A proline sits at the very end of a strand on the UPF0235 protein ENE75_03990, from Pseudomonadota, just before the chain runs into a loop. Its ring is part of a binding site that also includes more prolines, a string of small and polar loop residues, and several lysines and arginines. Here a 68-residue helical minibinder is edited against that site, with each round made from the running best and compared with it. All the structures and binding effects that follow are predicted by computer, and none was measured in a lab.

The target sequence, which may be one domain of the protein: MHYRWQGADLWLELQGKPGARRDGFGRVQGGRLQVQIAAAPEDGKATARLLAFLAEAFDVPRAAVVLRYGQTSPKKGVIVQGPRRLPPEAAVAAPPAVSAAPEVRPRRT

The starting binder: SEEFEEAYAEYDKKYGKIFARLWKRNLAKALKKYGGSLSDEEKDELYDAVYDAVMAESEAEIRRELAQ

A model of the two together, with the target as the first chain:
């Protein structure tokens, strides 16, 4: 499975596809969500652009997207802290409901 | 630990270099052979096919290097 929840934090296993014509989510394959990125693989440009793409897609500040590993390779682990949106293309189910507030679904702002 | 993180960083750097080299070479070759007559959709399909081939080759190459 390409994702898991730890509290409000979403852990993602990704495979970056650099040199694409546009940014976007691809298919889940081999336990990783593919993410195409319109940047070359060298000099960290694709990685930086991928993290920014995720921040916008999940509607969080850039600082809430933490790279855990894969700075230069296509296989990456990322944490999205407290996502406000779950893009359908990311194929991520909402976290389990907690007993506290009635608003258990992520909301876009 | 810091020791494991340093070892993982070196693996990541090596894998990244293999992938970048193969990607640049194989994409350039594919575009030279096919790119002049392709629609935008056909170019996207070519990019995906090249990516899949490069990923398979990169994984095989890093595996061979780790086995030595």
């Amino acid at each position: 499975m390409h994702y898991r929840w730890q509290g409000a934090d979403l852990w993602l296993e990704l495979q970056g596809k650099p040199g694409a014509r546009r940014d976007g989510f691809g298919r889940v394959q081999g336990g990783r969500l593919q993410v195409q990125i319109a940047a070359a693989p060298e000099d960290g440009k694709a990685t930086a652009r991928l993290l920014a793409f995720l921040a916008e897609a999940f509607d969080v500040p850039r600082a809430a997207v933490v790279l855990r590993y894969g700075q230069t390779s296509p296989k990456k682990g990322v944490i999205v802290q407290g996502p406000r949106r779950l893009p359908p293309e990311a194929a991520v189910a909402a976290p389990p409901a907690v007993s506290a507030a009635p608003e258990v679904r992520p909301r876009r702002t | 630990s810091e020791e494991f993180e340093e070892a993982y960083a070196e693996y990541d750097k090596k894998y990244g270099k293999i992938f970048a080299r193969l990607w640049k070479r194989n994409l350039a070759k594919a575009l030279k052979k096919y790119g002049g007559s392709l629609s935008d959709e056909e170019k996207d399909e070519l990019y995906d096919a090249v990516y899949d081939a490069v990923m398979a080759e990169s994984e095989a190459e890093i595996r061979r290097e780790l086995a030595q």

Two binder helices meet the target. On helix 1, Tyr8 rests against the target's Tyr69, and Asp12 hydrogen bonds to the target loop running from Gly70 to Pro74. Further along, the binder's Tyr15, Phe19, Ala20 and Trp23 lie over a patch formed mostly by target prolines: Pro18 at the strand's end, Pro41 and Pro74. Helix 2 sets Tyr51 and Met55 near the target's Gln15, while its Asp44, Asp48 and Glu59 form salt bridges with the target's Arg21, Lys17 and Lys75, respectively.

The first round tries W23R, and predicted affinity decreases sharply. The binder's Trp23, on helix 1, lies against the target's Pro18 and Pro41, and with arginine there the complex can no longer be modelled with confidence. Proline rings pair well with flat aromatic faces, so a flexible, charged chain is probably a poor substitute. Trp23 stays.

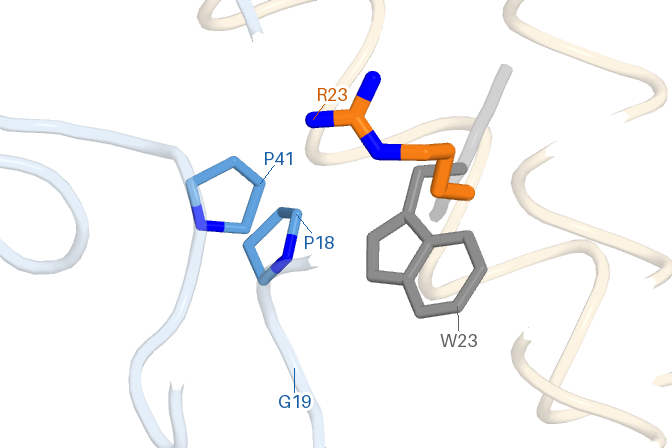
W23R laid onto the earlier design's pose near the target's Pro18, Gly19 and Pro41, with the old side chain gray, the new one orange and target residues blue. Here and below, any dashes link polar atoms that lie close in one sampled model; the text counts only contacts that most of the models share.

Round 2, W23R+Y51D, is predicted to impair binding severely. Besides removing the tryptophan, it takes away the binder's Tyr51 on helix 2, which touches the target's Gln15 and Lys17 and hydrogen bonds to Gln15 and the Gly16 backbone. Again no reliable pose emerges. Since W23R does that alone, the round says little about Y51D, and neither edit is kept.

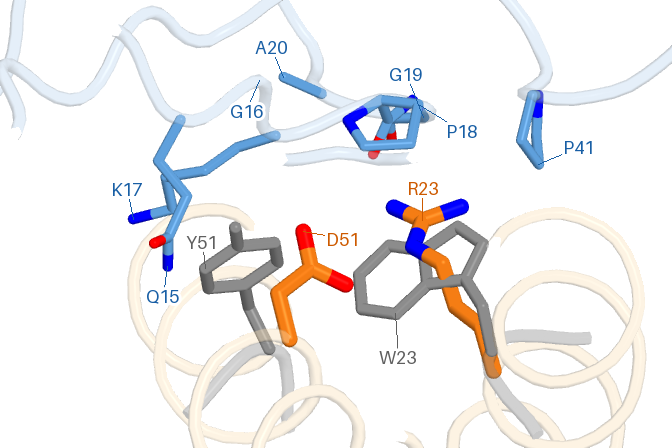
W23R+Y51D laid onto the earlier design's pose, with the target's Gln15 to Ala20 and Pro41.

With Y51F in round 3, predicted affinity increases. Dropping the hydroxyl costs the hydrogen bonds to the target's Gln15 and Gly16, but the ring stays against Gln15 and Lys17 and now reaches Pro74. The position seems to value nonpolar contact more than those bonds, which may barely repay the cost of stripping water from a hydroxyl. This design becomes the running best.

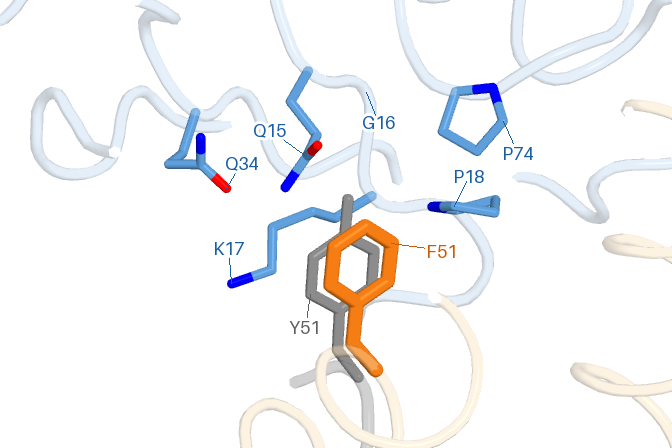
Y51F with the target's Gln15, Gly16, Lys17, Pro18 and Pro74.

Round 4 brings D12M and a steep decrease in predicted affinity. The binder's Asp12 hydrogen bonds to the backbone of the target's Gln71, Thr72 and Ser73, and to the Thr72 and Ser73 side chains as well. A carboxylate suits a loop offering such a cluster of donors, and methionine cannot take over that job. The binder's placement becomes uncertain, and Asp12 is retained.

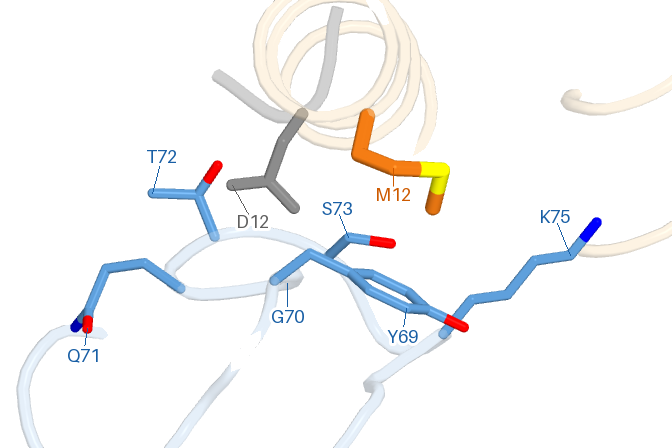
D12M beside the target's Tyr69 to Ser73 and Lys75.

Y15M, in round 5, is predicted to improve binding. On helix 1, the binder's Tyr15 touches the target's Ser73 and Pro74, whereas methionine touches only Ser73. A slimmer, more flexible side chain may fit more comfortably beside the loop, though the contacts themselves don't account for the gain. Met15 joins Phe51 in the running best.

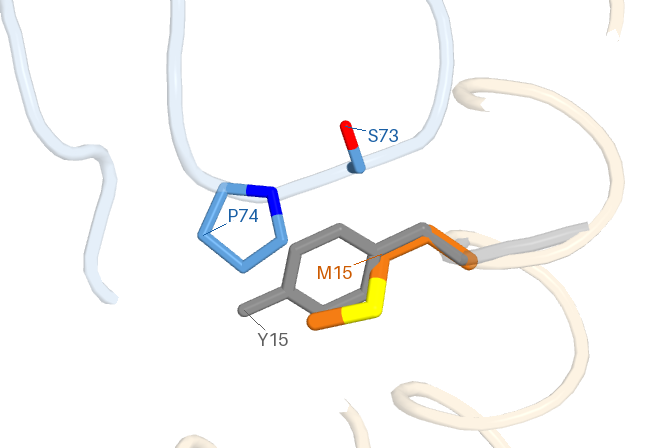
Y15M next to the target's Ser73 and Pro74.

Round 6 tests Y8F, and predicted affinity holds about steady. Either ring at this spot on the binder's helix 1 leans against the target's Tyr69, which suggests that the hydroxyl contributes little. The running best keeps Tyr8.

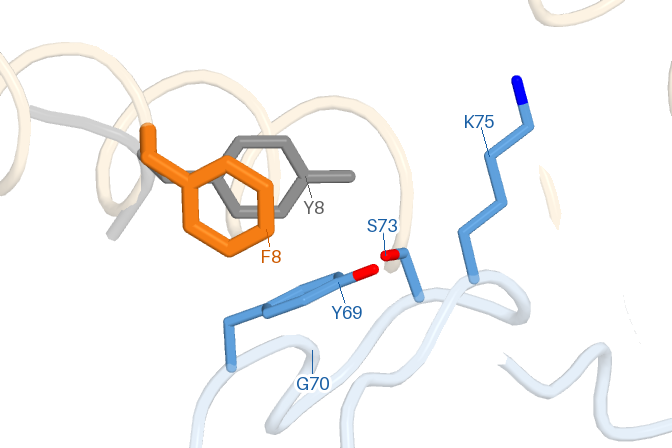
Y8F with the target's Tyr69, Gly70, Ser73 and Lys75.

In round 7, F19R is predicted to impair binding heavily. The binder's Phe19, on helix 1, lies against the target's Pro18 and Pro74, and the arginine variant has no dependable bound arrangement. Prolines offer a charged group nothing to pair with, so this likely trades a good nonpolar fit for a stranded charge. The edit is dropped.

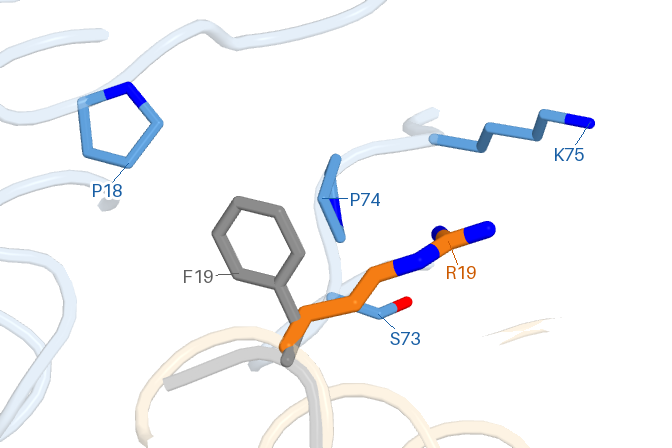
F19R laid onto the earlier design's pose, near the target's Pro18, Ser73, Pro74 and Lys75.

Round 8 makes the edit F19Y, and predicted affinity decreases. Tyrosine still meets the target's Pro18 and Pro74 and adds Pro41. Nearby, the binder's Trp23 loses its contact with Pro18, and both it and the binder's Tyr47 come against the target's Gly19. The hydroxyl finds no hydrogen bond partner on the target and may be nudging its neighbours out of place. Phe19 remains.

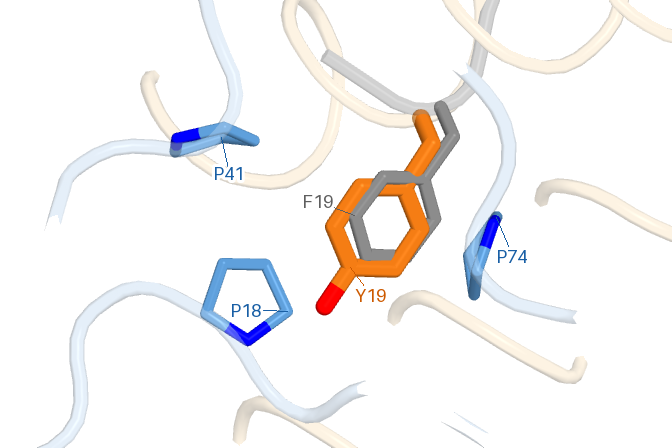
F19Y among the target's Pro18, Pro41 and Pro74.

K43W, in round 9, leaves predicted binding essentially unchanged. The binder's Lys43, on helix 2, only grazes the target's Arg21, while tryptophan settles against it. The backbone of the binder's Asp40 also gains a hydrogen bond to Arg21, and its Tyr47 reaches the target's Pro18, but its Ala20 loses touch with Pro41. These shifts bring no net benefit, so the edit is left behind.

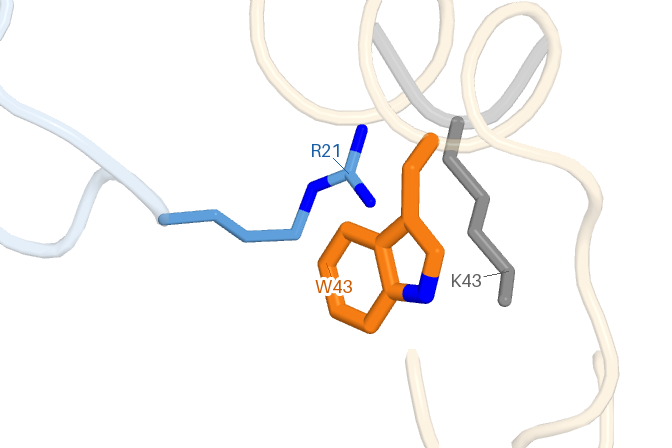
K43W beside the target's Arg21.

Round 10 combines A20R+Y47V, and predicted affinity increases. On helix 1, the binder's Ala20 touches only the target's Pro41 in the running best, and arginine extends that contact to Glu42. The charges are complementary, although no salt bridge appears. On helix 2, the binder's Tyr47 touches the target's Lys17 and Ala20 and hydrogen bonds to the backbone of Lys17 and Pro18. Valine gives all that up and just brushes Pro18 and Gly19, while the binder's Phe51 gains contact with Pro18.

The arginine's longer reach could be helping, or the smaller valine could be letting Phe51 settle in. Neither edit is tested alone, so the credit belongs to the pair, and both enter the running best.

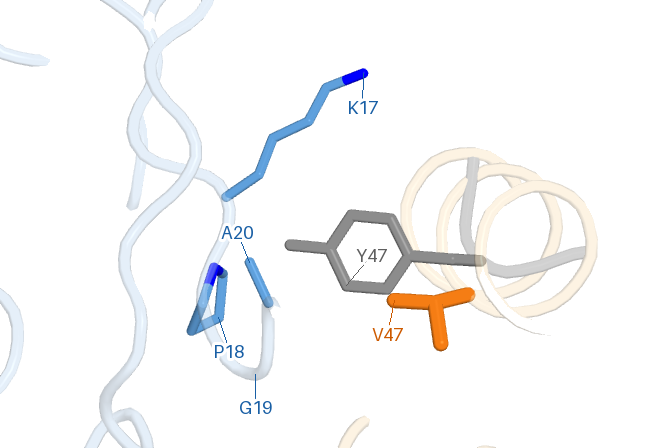
Y47V with the target's Lys17, Pro18, Gly19 and Ala20.

For F51D in round 11, the prediction is a large decrease in affinity. The binder's Phe51 now spans the target's Gln15, Lys17, Pro18 and Pro74, whereas aspartate hardly reaches even Lys17. A new contact between the binder's Val47 and the target's Gly19 does not make up for it. The edit probably uncovers the prolines and leaves a charge where a ring belongs, so Phe51 stays.

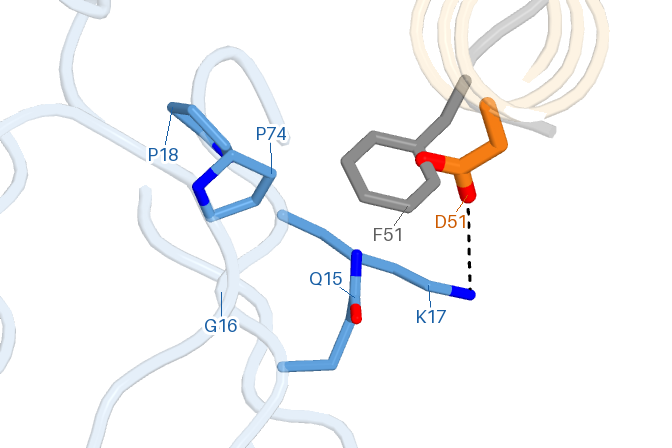
F51D with the target's Gln15 to Pro18 and Pro74.

Round 12, D12E, is predicted to impair binding greatly. Glutamate keeps the charge and hydrogen bonds to the backbone of the target's Gly70 and Gln71, and its own backbone still bonds to Thr72. However, the aspartate side chain's bonds to Thr72 and Ser73 are gone, as is a salt bridge between the binder's Glu5 and the target's Arg68. One extra carbon seems enough to put the carboxylate out of register with the loop. The running best keeps Asp12.

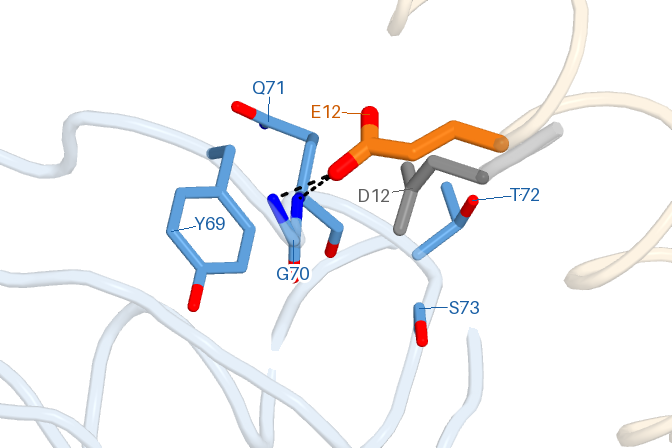
D12E against the target's Tyr69, Gly70, Gln71, Thr72 and Ser73.

Predicted affinity decreases with F51S in round 13. Serine makes only glancing contact with the target's Lys17 and Pro18, and the binder's Phe4 parts from the target's Tyr69. In return, the binder's Asp48 lies closer against Lys17, its Asp52 forms a salt bridge with that lysine, and its Val47 meets Gly19. The loss is smaller than with aspartate, perhaps because serine removes the ring without adding a charge. The edit is not kept.

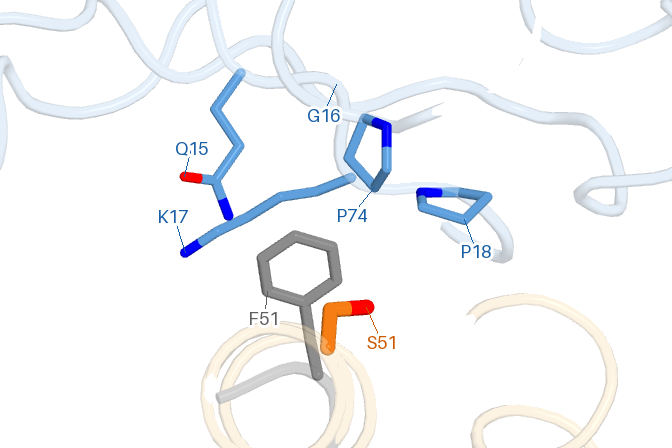
F51S near the target's Gln15, Gly16, Lys17, Pro18 and Pro74.

Round 14 tries F19N, which is predicted to impair binding badly. In the current running best, the binder's Phe19 touches the target's Pro18, Pro41 and Pro74, and asparagine leaves the complex without a trustworthy pose. A short polar amide is presumably unable to cover those rings, even though it carries no charge. Phe19 is retained.

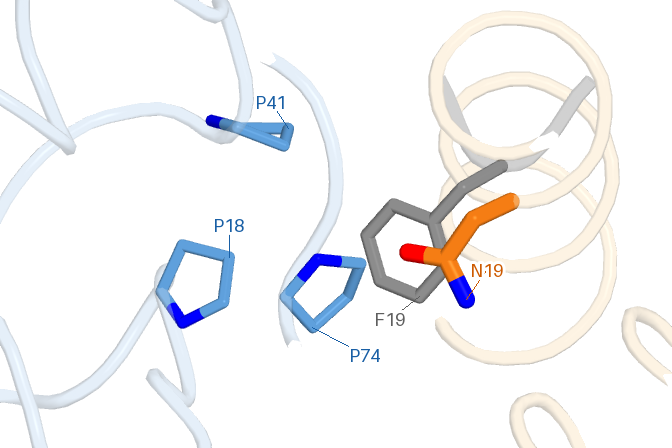
F19N with the target's Pro18, Pro41 and Pro74.

D44Y, in round 15, makes little difference to predicted affinity. The binder's Asp44, on helix 2, gives up its salt bridge with the target's Arg21, and tyrosine rests against Arg21 and the target's Ala20 instead. Elsewhere in the binder, Val47 gains contact with the target's Gly19, while Asp40 loses Arg21 and Met55 loses Lys75. Ring contact appears to stand in for the charge pair about evenly, and Asp44 stays.

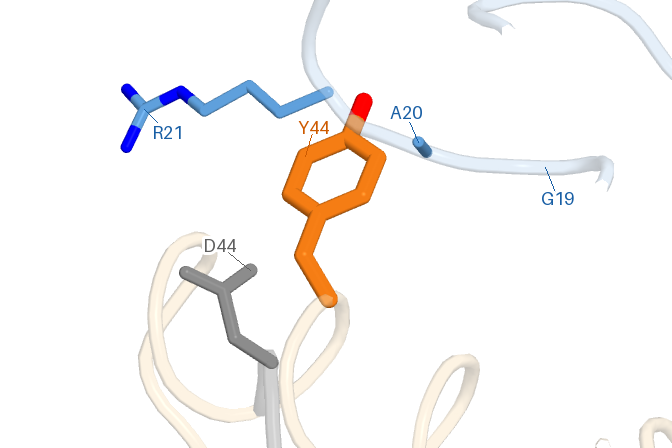
D44Y beside the target's Gly19, Ala20 and Arg21.

In round 16, D48E leaves predicted affinity about where it was. The longer acid on the binder's helix 2 preserves the salt bridge with the target's Lys17 and adds a hydrogen bond to Gln36. A flexible lysine can probably accommodate either length, unlike the loop backbone facing the binder's Asp12. With no clear gain, the running best keeps Asp48.

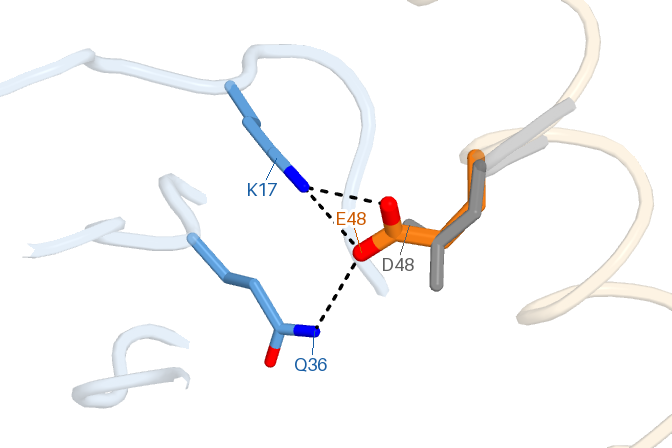
D48E with the target's Lys17 and Gln36.

Round 17 introduces F19Q, and predicted affinity decreases steeply. The binder again loses the ring that meets the target's Pro18, Pro41 and Pro74, and it cannot be placed with any confidence. Glutamine is longer than asparagine and fares similarly, suggesting that extra reach cannot replace a nonpolar face. The edit is discarded.

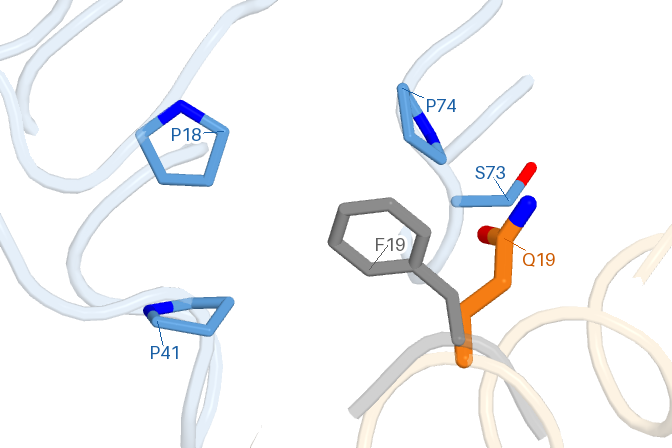
F19Q near the target's Pro18, Pro41, Ser73 and Pro74.

M55W is predicted to impair binding in round 18. On the binder's helix 2, tryptophan touches the target's Pro74 and Lys75 just as methionine does, but the binder's Asp12 loses some of its contact with Gln71. The bulkier ring gains no new partner and may disturb the fit against the loop, though the contacts give only a hint of this. Met55 remains.

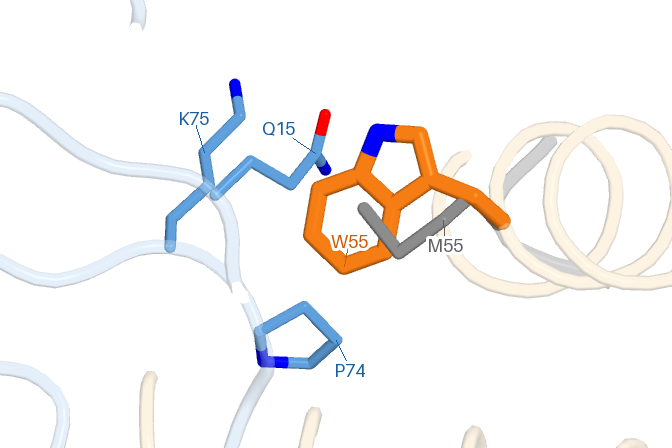
M55W with the target's Gln15, Pro74 and Lys75.

Round 19 tests F19H, and the decrease in predicted affinity is large. Histidine keeps contact with the target's Pro74 but lets go of Pro18 and Pro41. Aromatic character alone seems insufficient here, since this smaller, more polar ring fails to bridge the prolines. The binder keeps Phe19.

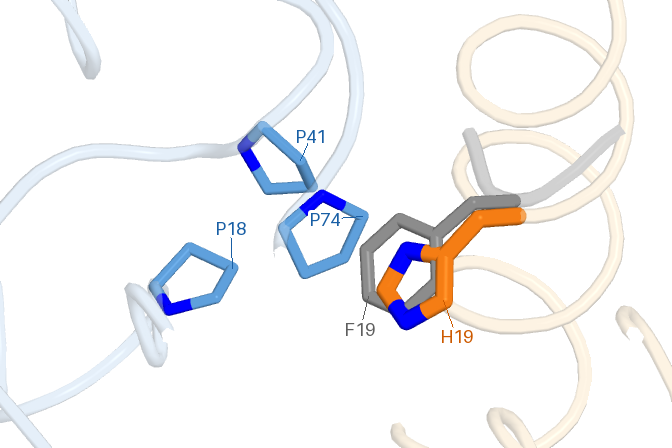
F19H among the target's Pro18, Pro41 and Pro74.

The best design overall is the one from round 10, carrying Y15M+A20R+Y47V+Y51F. It is predicted to bind far better than the starting binder, and its interface is modelled with confidence.

Its sequence: SEEFEEAYAEYDKKMGKIFRRLWKRNLAKALKKYGGSLSDEEKDELVDAVFDAVMAESEAEIRRELAQ

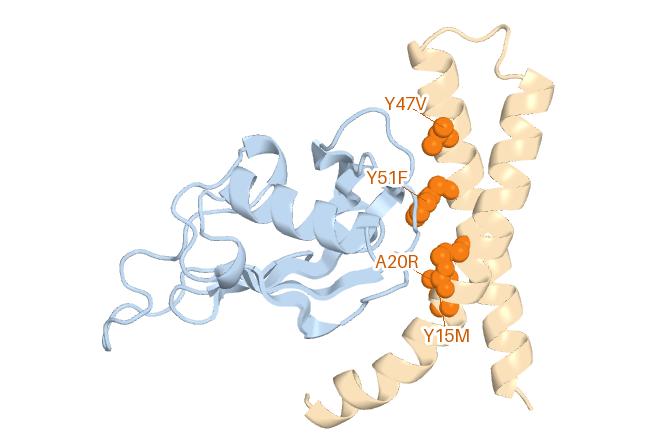
The whole final complex, with the target pale blue, the binder pale orange and the side chains that differ from the start as orange spheres.

The predictions favor a binder that covers this target's prolines with aromatic rings: Phe19 against Pro18, Pro41 and Pro74, Trp23 against Pro18 and Pro41, and Phe51 across Gln15, Lys17, Pro18 and Pro74. Phenylalanine outperforms tyrosine at binder positions 19 and 51. The other anchor is the binder's Asp12, whose short carboxylate fits the target's Gln71 to Ser73 in a way that neither glutamate nor methionine reproduces.

Around that core, the predictions prefer methionine to the larger rings tried at binder positions 15 and 55, and favor Arg20 and Val47 as a pair. The remaining positions tested are more forgiving: tyrosine or phenylalanine at 8, lysine or tryptophan at 43, aspartate or tyrosine at 44, and either acid at 48. The edits to avoid are those that put charged or polar side chains in place of the rings on the prolines, or alter Asp12, as these bring the largest losses in predicted affinity.